Substitutions in a minibinder against a Sphingomonadales DUF3617 family protein

Target, the DUF3617 family protein (possibly one domain of it): MAAAVAGTLLLAPAAAQSPSMAMLGTLQTGQWDIRYREGSAATRLCVRTGREFIQLKHGGAGACSRFVVEDAPGMVTVQYTCRGNGYGRTSIRRETPALVQIESQGIADGQPFALTAEARRTGACR

Starting binder: LNVKMDPELEEYFRELEKIIKKGVKIVEKSGSEEDLRRLLNKLWRAHKEFWKKHPEKFFDAARILDHLLQKALEENPPLFRFTQRLFRRNQ

This is the structural model for those sequences.
């Protein structure tokens, strides 16, 4: 921890260096249904922050880090890396606070992937 | 990875090489997060445009991009350390 921080820009304020991804905070919380264009079975996701959409392919992989490459009122694009299991680049476009379009590409489990999904809020998380 | 058997993949490979060569010099000189963001966006735009034109070549194109990204990091230790710090900071 301390050694990894020694060469960093600790002097920079966290807010000044980390894009907020404010658009994701405008999404309604609750349960969302996710439908994939590639024909995979639909999935469900309990959304609390909107960041749950970033890693649809990799899921809750524990060693993933993020780098925001676009942060606009209607669209967020994030590159993420998952230690030992590839990486992805995800774009999330908001159509309404309850409807988003997701594109994600990268490497997972040693294989290229591409997914396109539409996610829609359907109710409360249960 | 045999790009010489496919002219479209060979052209794509060389396009990405040019983007990386120029972009790495810029990022290493500036140390700028914004310049890294621009480099990554330019690479992925080229990849997305290639995939749109040649959807049947997605696997090969994705492996080329992956190979060239890894090669760039291996050949440029300052770039590797810089990117590690940025990604770690955003965990």
């Amino acid at each position: 921890m301390a050694a990894a921080v020694a060469g960093t820009l600790l002097l920079a304020p966290a807010a000044a260096q980390s894009p907020s991804m404010a658009m994701l905070g405008t999404l309604q919380t609750g349960q969302w249904d996710i439908r994939y264009r590639e024909g995979s079975a639909a999935t469900r996701l309990c959304v609390r922050t909107g960041r749950e959409f970033i890693q649809l392919k990799h899921g809750g992989a524990g060693a993933c880090s993020r780098f925001v490459v676009e942060d606009a009122p209607g669209m967020v694009t994030v590159q993420y890396t998952c230690r030992g299991n590839g990486y992805g680049r995800t774009s999330i476009r908001r159509e309404t606070p309850a409807l988003v379009q997701i594109e994600s590409q990268g490497i997972a489990d040693g294989q290229p992937f591409a997914l396109t999904a539409e996610a829609r809020r359907t109710g409360a998380c249960r | 990875l045999n790009v010489k058997m496919d002219p479209e993949l060979e052209e794509y490979f060389r396009e990405l090489e040019k983007i990386i060569k120029k972009g790495v010099k810029i990022v290493e000189k500036s140390g700028s997060e914004e310049d890294l963001r621009r480099l990554l966006n330019k690479l992925w735009r080229a990849h997305k445009e290639f995939w749109k034109k040649h959807p049947e070549k997605f696997f090969d194109a994705a492996r080329i991009l992956d190979h060239l990204l890894q090669k760039a990091l291996e050949e440029n230790p300052p770039l590797f350390r810089f990117t590690q710090r940025l990604f770690r900071r955003n965990q």

All structures and binding effects here came from computed models of the complex, and none was measured.

1. The first variant, p.Leu40Tyr + p.His47Tyr, altered binder helix 2, where Leu40 lay against target Phe67 and Gln79 and His47 hydrogen-bonded to target Gln105. The pair was expected to lower affinity sharply relative to the starting baseline. No reliable pose emerged; either tyrosine may have been too bulky.

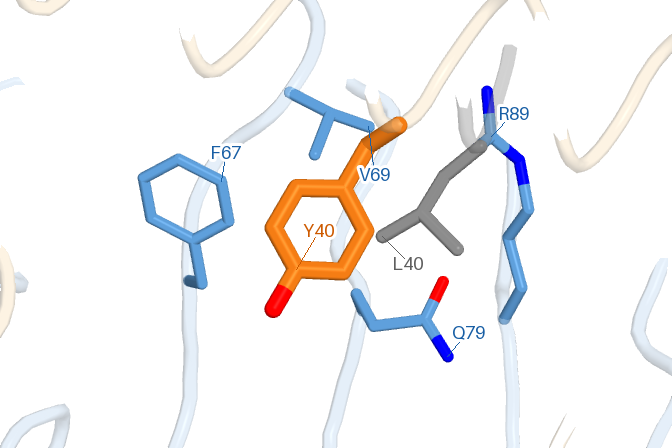
Close-up of p.Leu40Tyr with target Phe67, Val69, Gln79 and Arg89 (old side chain gray, new orange, target blue). In every panel, a dashed line is a polar contact in that particular model; only those that persist from model to model count as bonds in the text.

2. In p.Glu33Leu + p.Asp66Arg, the binder gave up Glu33 (helix 2), which touched target Phe67, and Asp66 (helix 3), which contacted target Ile107 and hydrogen-bonded to Tyr87. Modeling suggested a large loss of affinity. The binder could not be placed confidently, and removing either carboxylate might have been responsible.

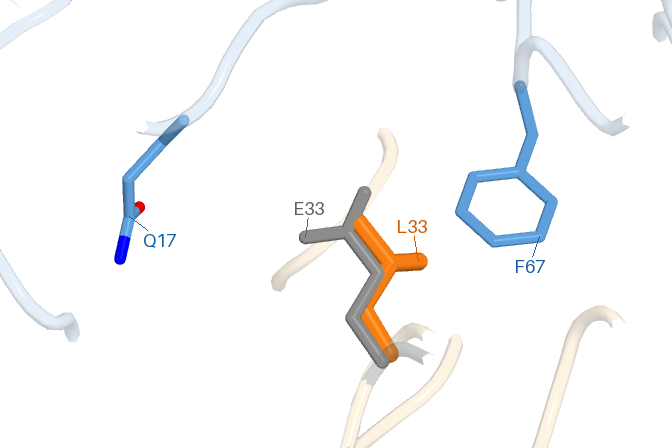
p.Glu33Leu overlaid on the earlier pose, with target Gln17 and Phe67.

3. Near the binder's C-terminus, p.Leu86Glu + p.Asn90Trp replaced a helix 4 leucine resting on target Phe67 and a loop asparagine hydrogen-bonded to target Ser18. With both, engagement would likely be impaired. In a shifted pose, Trp90 reached target Met21, Arg51, Ile54 and Arg66, while Glu86 only grazed Arg51. These contacts apparently did not offset losses that included binder Arg37's hydrogen bond to the target backbone.

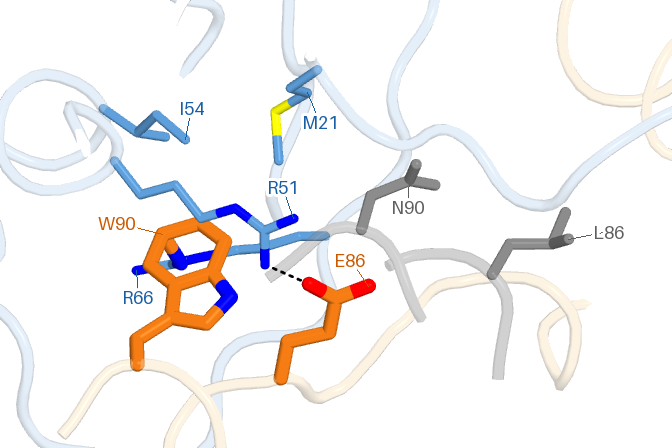
p.Leu86Glu + p.Asn90Trp in the new pose, with target Met21, Arg51, Ile54 and Arg66.

4. The variant p.Leu40Phe + p.Phe58Met changed binder Leu40, beside target Phe67 and Gln79, and Phe58 (helix 3), which covered target Pro112, Phe113 and Ala114. The models flagged a possible large affinity loss and gave no dependable pose. Both positions stayed hydrophobic, so shape probably mattered at one or both.

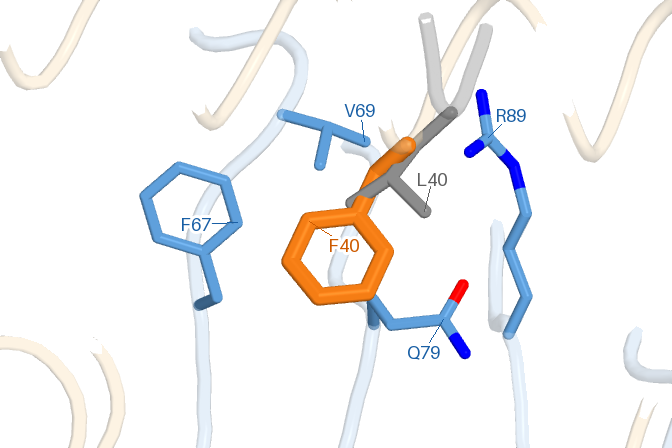
p.Leu40Phe with target Phe67, Val69, Gln79 and Arg89.

5. Next, p.Glu33Met + p.Arg63Leu replaced binder Glu33, beside target Phe67, and Arg63 (helix 3), which lay on target Pro112 and hydrogen-bonded to the Gly110 backbone. This was expected to reduce affinity greatly. The pose was uncertain; leucine's side chain could not supply that hydrogen bond, but its effect was not isolated.

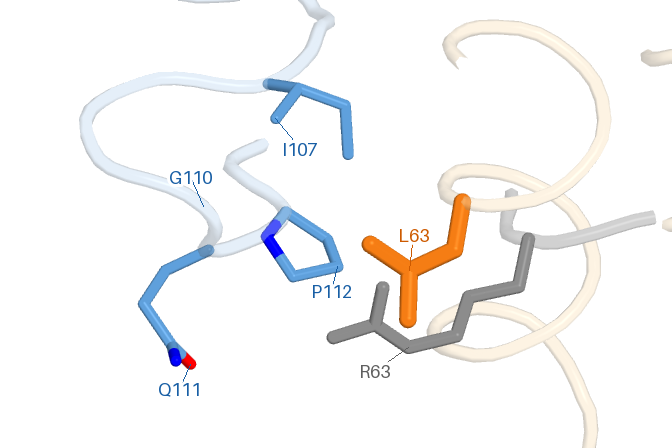
p.Arg63Leu with target Ile107, Gly110, Gln111 and Pro112.

6. Binder Leu69 (helix 3) only brushed target Tyr87. Upon p.Leu69Asp, modeling suggested that the binder lost much of its affinity, and no credible pose remained. So light a contact hardly explained this; the charge may have disturbed the binder's own hydrophobic packing.

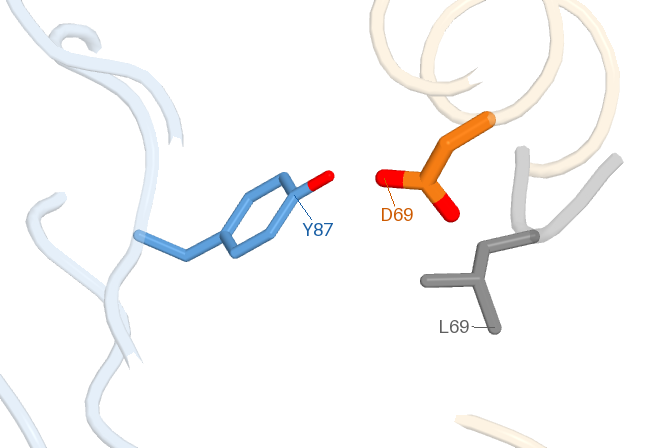
p.Leu69Asp overlaid on the earlier pose, with target Tyr87.

7. Binder loop residue Phe87 spanned target Ser65, Arg66, Phe67, Gln79, Tyr80 and Thr81. If the binder took on p.Phe87Val, its engagement would likely be severely impaired. The pose moved and Val87 reached only Ser65, suggesting that valine was too small to bridge these strands.

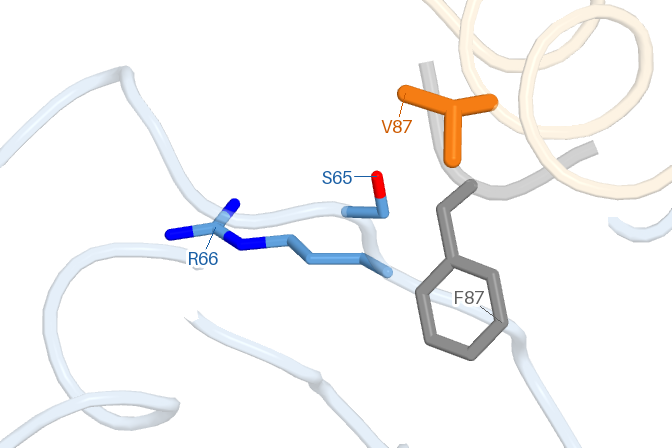
p.Phe87Val in the new pose, with target Ser65 and Arg66.

8. Binder Arg37 (helix 2) lay along target Phe67 and Val69 and hydrogen-bonded to the Val68 backbone. The prediction for p.Arg37Phe flagged a possible major affinity loss. No pose was trustworthy, perhaps because a ring could not match arginine's flexible stem and hydrogen-bonding tip.

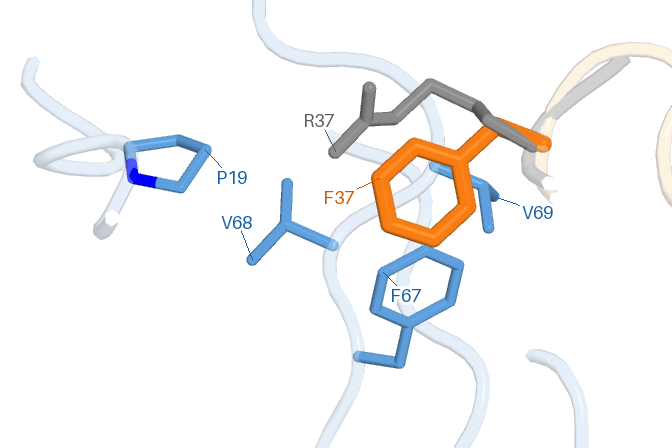
p.Arg37Phe overlaid on the earlier pose, with target Pro19, Phe67, Val68 and Val69.

9. Binder Asn41 (helix 2) hydrogen-bonded to target Arg89 and the Val69 backbone. The substitution p.Asn41Ile was expected to weaken binding markedly. The model settled on no clear pose, plausibly because isoleucine left those polar groups without a partner.

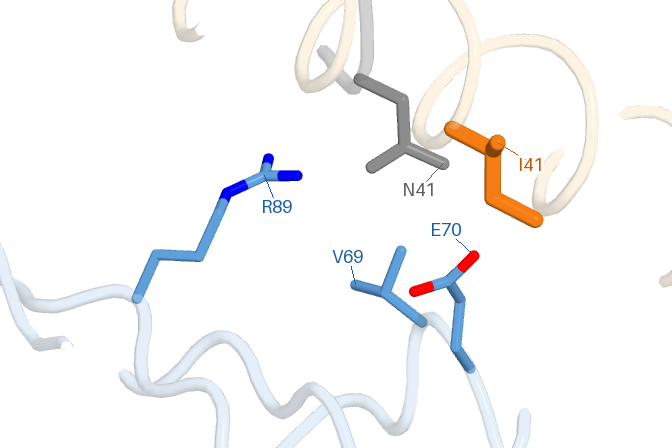
p.Asn41Ile with target Val69, Glu70 and Arg89.

10. With p.Leu86Arg, the binder alone among its Phe67-facing residues exchanged Leu86 for a charged side chain. Modeling suggested that it lost affinity. Arg86 found no stable partner, the pose shifted, and binder Arg37 again lost its bond to the target Val68 backbone. Together with the earlier glutamate, this suggested that either charge suited target Phe67 less well than leucine did.

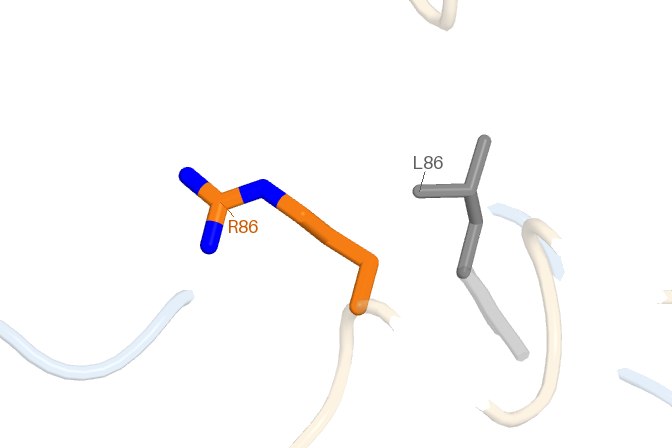
p.Leu86Arg in the new pose, with no target residue near enough to draw.

11. The substitution p.Arg63Pro removed the binder side chain that reached target Pro112 and the Gly110 backbone. Engagement would likely be greatly impaired. Pro63 made only glancing contact with target Ile107 and Pro112; it could not donate the hydrogen bond and may have distorted helix 3.

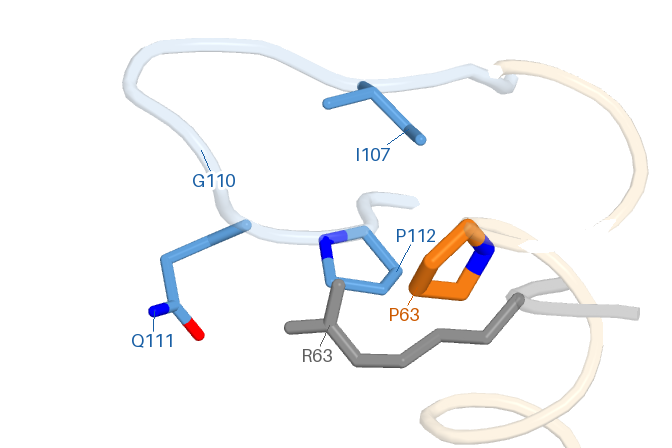
p.Arg63Pro with target Ile107, Gly110, Gln111 and Pro112.

12. Binder Leu36 (helix 2) pressed against target Phe67. For p.Leu36Val, the computed flag was a possible steep drop in affinity. No convincing pose was found. Valine, shorter and less comfortable in helices, probably supported this packing poorly.

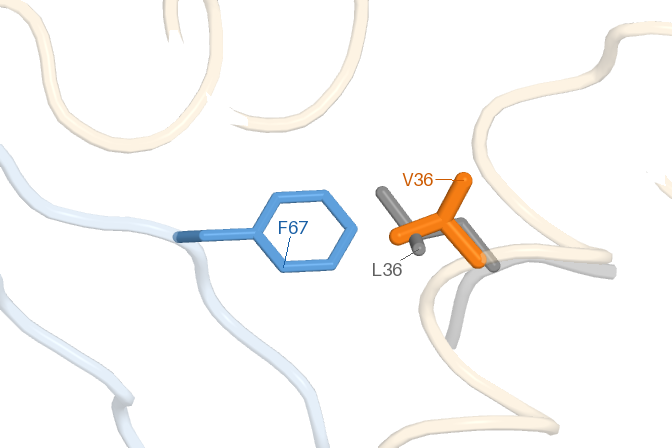
p.Leu36Val overlaid on the earlier pose, with target Phe67.

13. The variant p.Glu33Val changed only the binder glutamate beside target Phe67. It was expected to lower affinity substantially, and the pose was unresolved. Leucine and methionine had fared similarly in pairs, so this position may need polarity, although its contact did not show why.

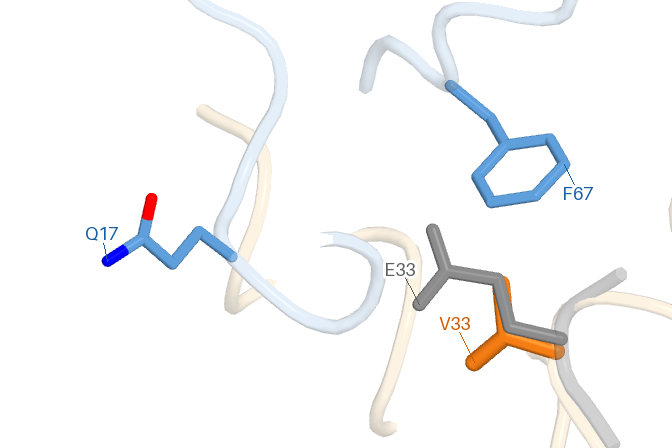
p.Glu33Val with target Gln17 and Phe67.

14. Lys4, in the binder's N-terminal loop, had no persistent target contact. Modeling suggested that, upon p.Lys4Pro, the binder gained affinity, and this variant became the baseline. Pro4 made no lasting contact either, so any benefit was presumably indirect, perhaps a stiffer loop.

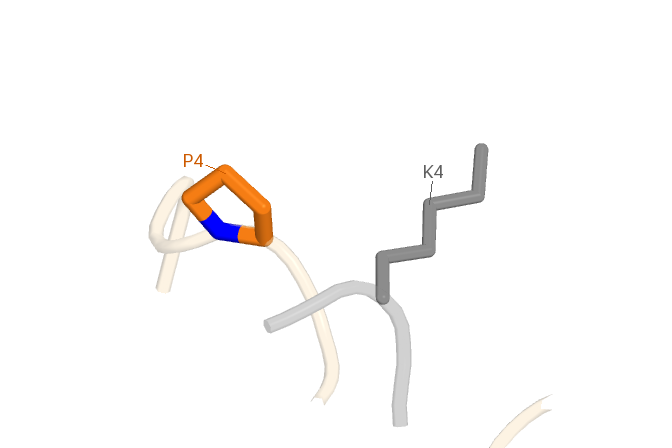
p.Lys4Pro in the new pose, with no target residue near enough to draw.

15. The pair p.Arg37Tyr + p.Leu40Ala replaced binder Arg37, which contacted target Phe67, Val68 and Val69, and Leu40, which met target Phe67 and Gln79. With these, engagement would likely be impaired. The binder moved toward the target's N-terminal segment, with Tyr37 on Leu11, Ala12 and Pro13, and Ala40 on Leu10 and Leu11. Binder Glu33 and Leu36 left target Phe67, suggesting that helix 2 had lost its anchorage.

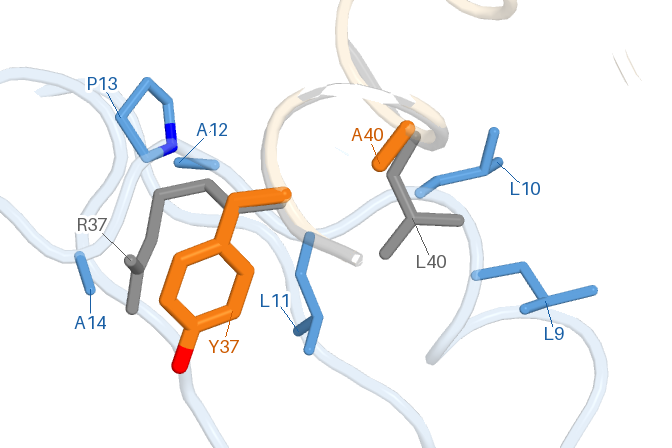
p.Arg37Tyr + p.Leu40Ala in the new pose, with target Leu9 through Ala14.

16. In the baseline, binder Phe58 covered target Gln105, Pro112, Phe113 and Ala114. Modeling of p.Phe58Gln flagged a possible large affinity loss. Gln58 merely skimmed Gln105 and Ala114, and binder His47 lost its hydrogen bond to target Gln105. This largely nonpolar patch seemed to favor a broad ring, consistent with the earlier methionine variant.

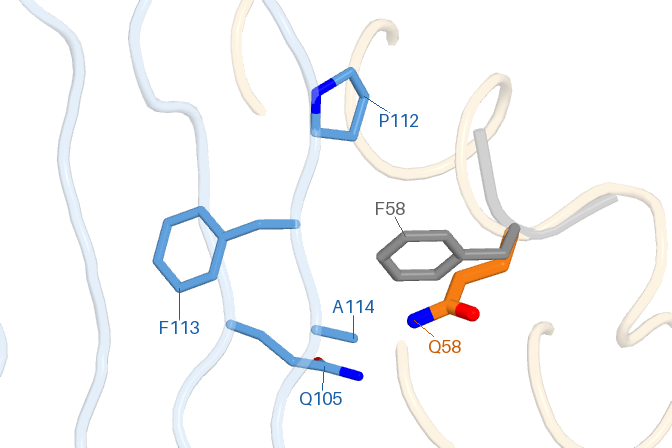
p.Phe58Gln with target Gln105, Pro112, Phe113 and Ala114.

17. Binder Phe59 (helix 3) rested on target Pro112. The substitution p.Phe59Ser was expected to raise affinity, and it joined p.Lys4Pro in the baseline. Ser59 scarcely reached Pro112, so contacts did not explain the gain; the ring may have been dispensable because neighboring binder residues already covered that proline.

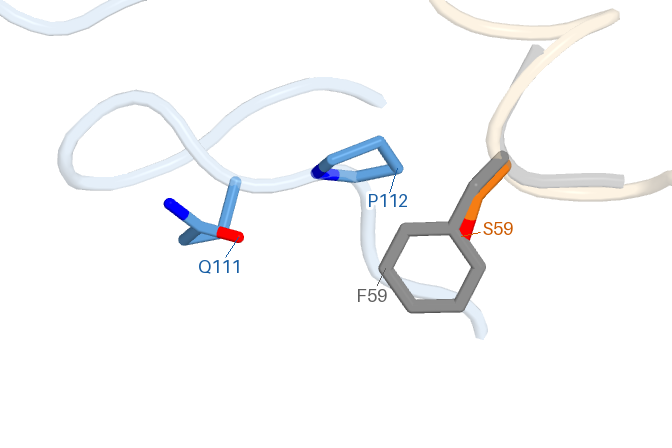
p.Phe59Ser with target Gln111 and Pro112.

18. The variant p.Phe87Tyr + p.Asn90Tyr altered the binder's tail, where Phe87 contacted target Ser65, Arg66, Phe67, Gln79 and Thr81, and Asn90 now just brushed target Arg51. Modeling suggested a heavy loss of affinity. Tyr87 lay on target Cys64, Ser65 and Arg66, while Tyr90 touched target Arg66, Phe67 and Val68 and made a backbone hydrogen bond to Arg51. Binder Arg37 lost its bond to target Val68, and binder Lys48 its salt bridge to target Glu103, so the rearranged tail may have unsettled helix 2.

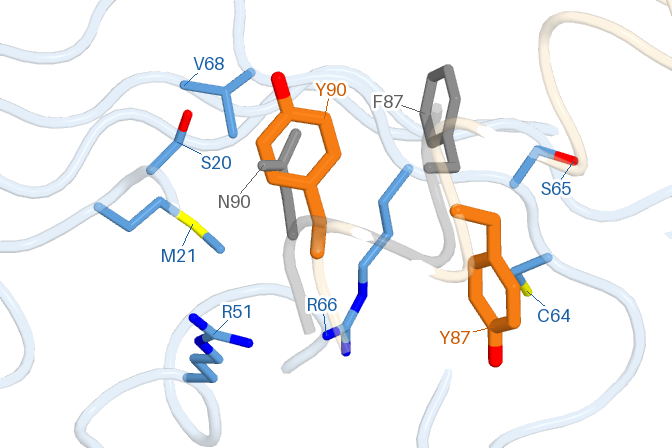
p.Phe87Tyr + p.Asn90Tyr in the new pose, with target Arg51, Cys64, Ser65, Arg66 and Val68.

19. In p.Pro7Asp + p.Arg63Tyr, binder Pro7 (helix 1) had no steady target partner, whereas Arg63 lay on target Pro112 and hydrogen-bonded to Gln111 and the Gly110 backbone. If the binder took on both, its engagement would likely be enhanced, so both were kept. Tyr63 preserved the Gly110 bond and packed against target Ile107 and Pro112, while Asp7 remained without a steady contact. Unlike leucine or proline, tyrosine offered both a nonpolar surface and a hydrogen-bond donor, although Asp7 could also have contributed.

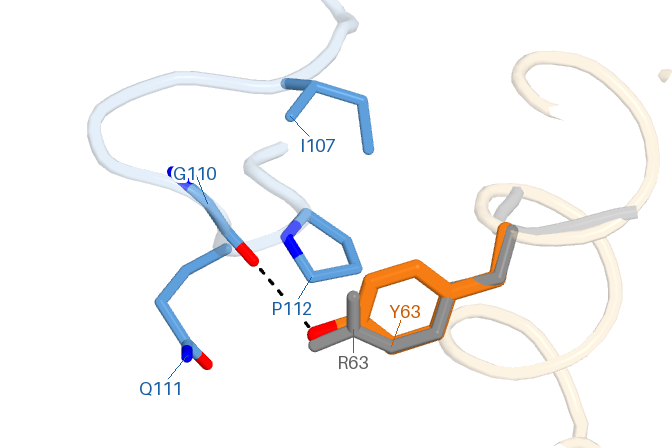
p.Arg63Tyr with target Ile107, Gly110, Gln111 and Pro112.

The best design carried p.Lys4Pro + p.Pro7Asp + p.Phe59Ser + p.Arg63Tyr. It had a confidently modeled interface and was predicted to bind far better than the starting binder.

Final binder: LNVPMDDELEEYFRELEKIIKKGVKIVEKSGSEEDLRRLLNKLWRAHKEFWKKHPEKFSDAAYILDHLLQKALEENPPLFRFTQRLFRRNQ

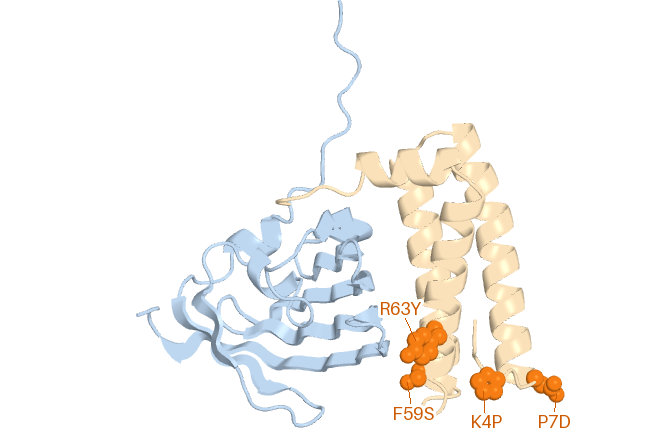
The final complex, with the target pale blue, the binder pale orange and the substituted side chains as orange spheres.

Around target Phe67, the predictions favored binder leucines at 36, 40 and 86, glutamate at 33, and phenylalanine at 87 to span the neighboring strands. Binder Arg37 and Asn41 supplied hydrogen bonds to the target backbone at Val68 and Val69. Binder Trp44, His47 and Trp51 met target Gln105, and Asp66 met target Tyr87 and Ile107, though none of these was tested alone. Near target Pro112, the models favored phenylalanine at binder position 58, a small polar serine at 59, and a side chain at 63 that could both pack and donate a hydrogen bond, with tyrosine in the best design. Away from the interface, they favored proline at binder position 4.

The predictions argued against shortening binder Leu36 or Phe87, placing charge at 69 or 86, making 33, 37 or 41 nonpolar, and putting proline at 63. Variants with aromatic rings at 40 or 90 also fared worse, though always alongside another substitution.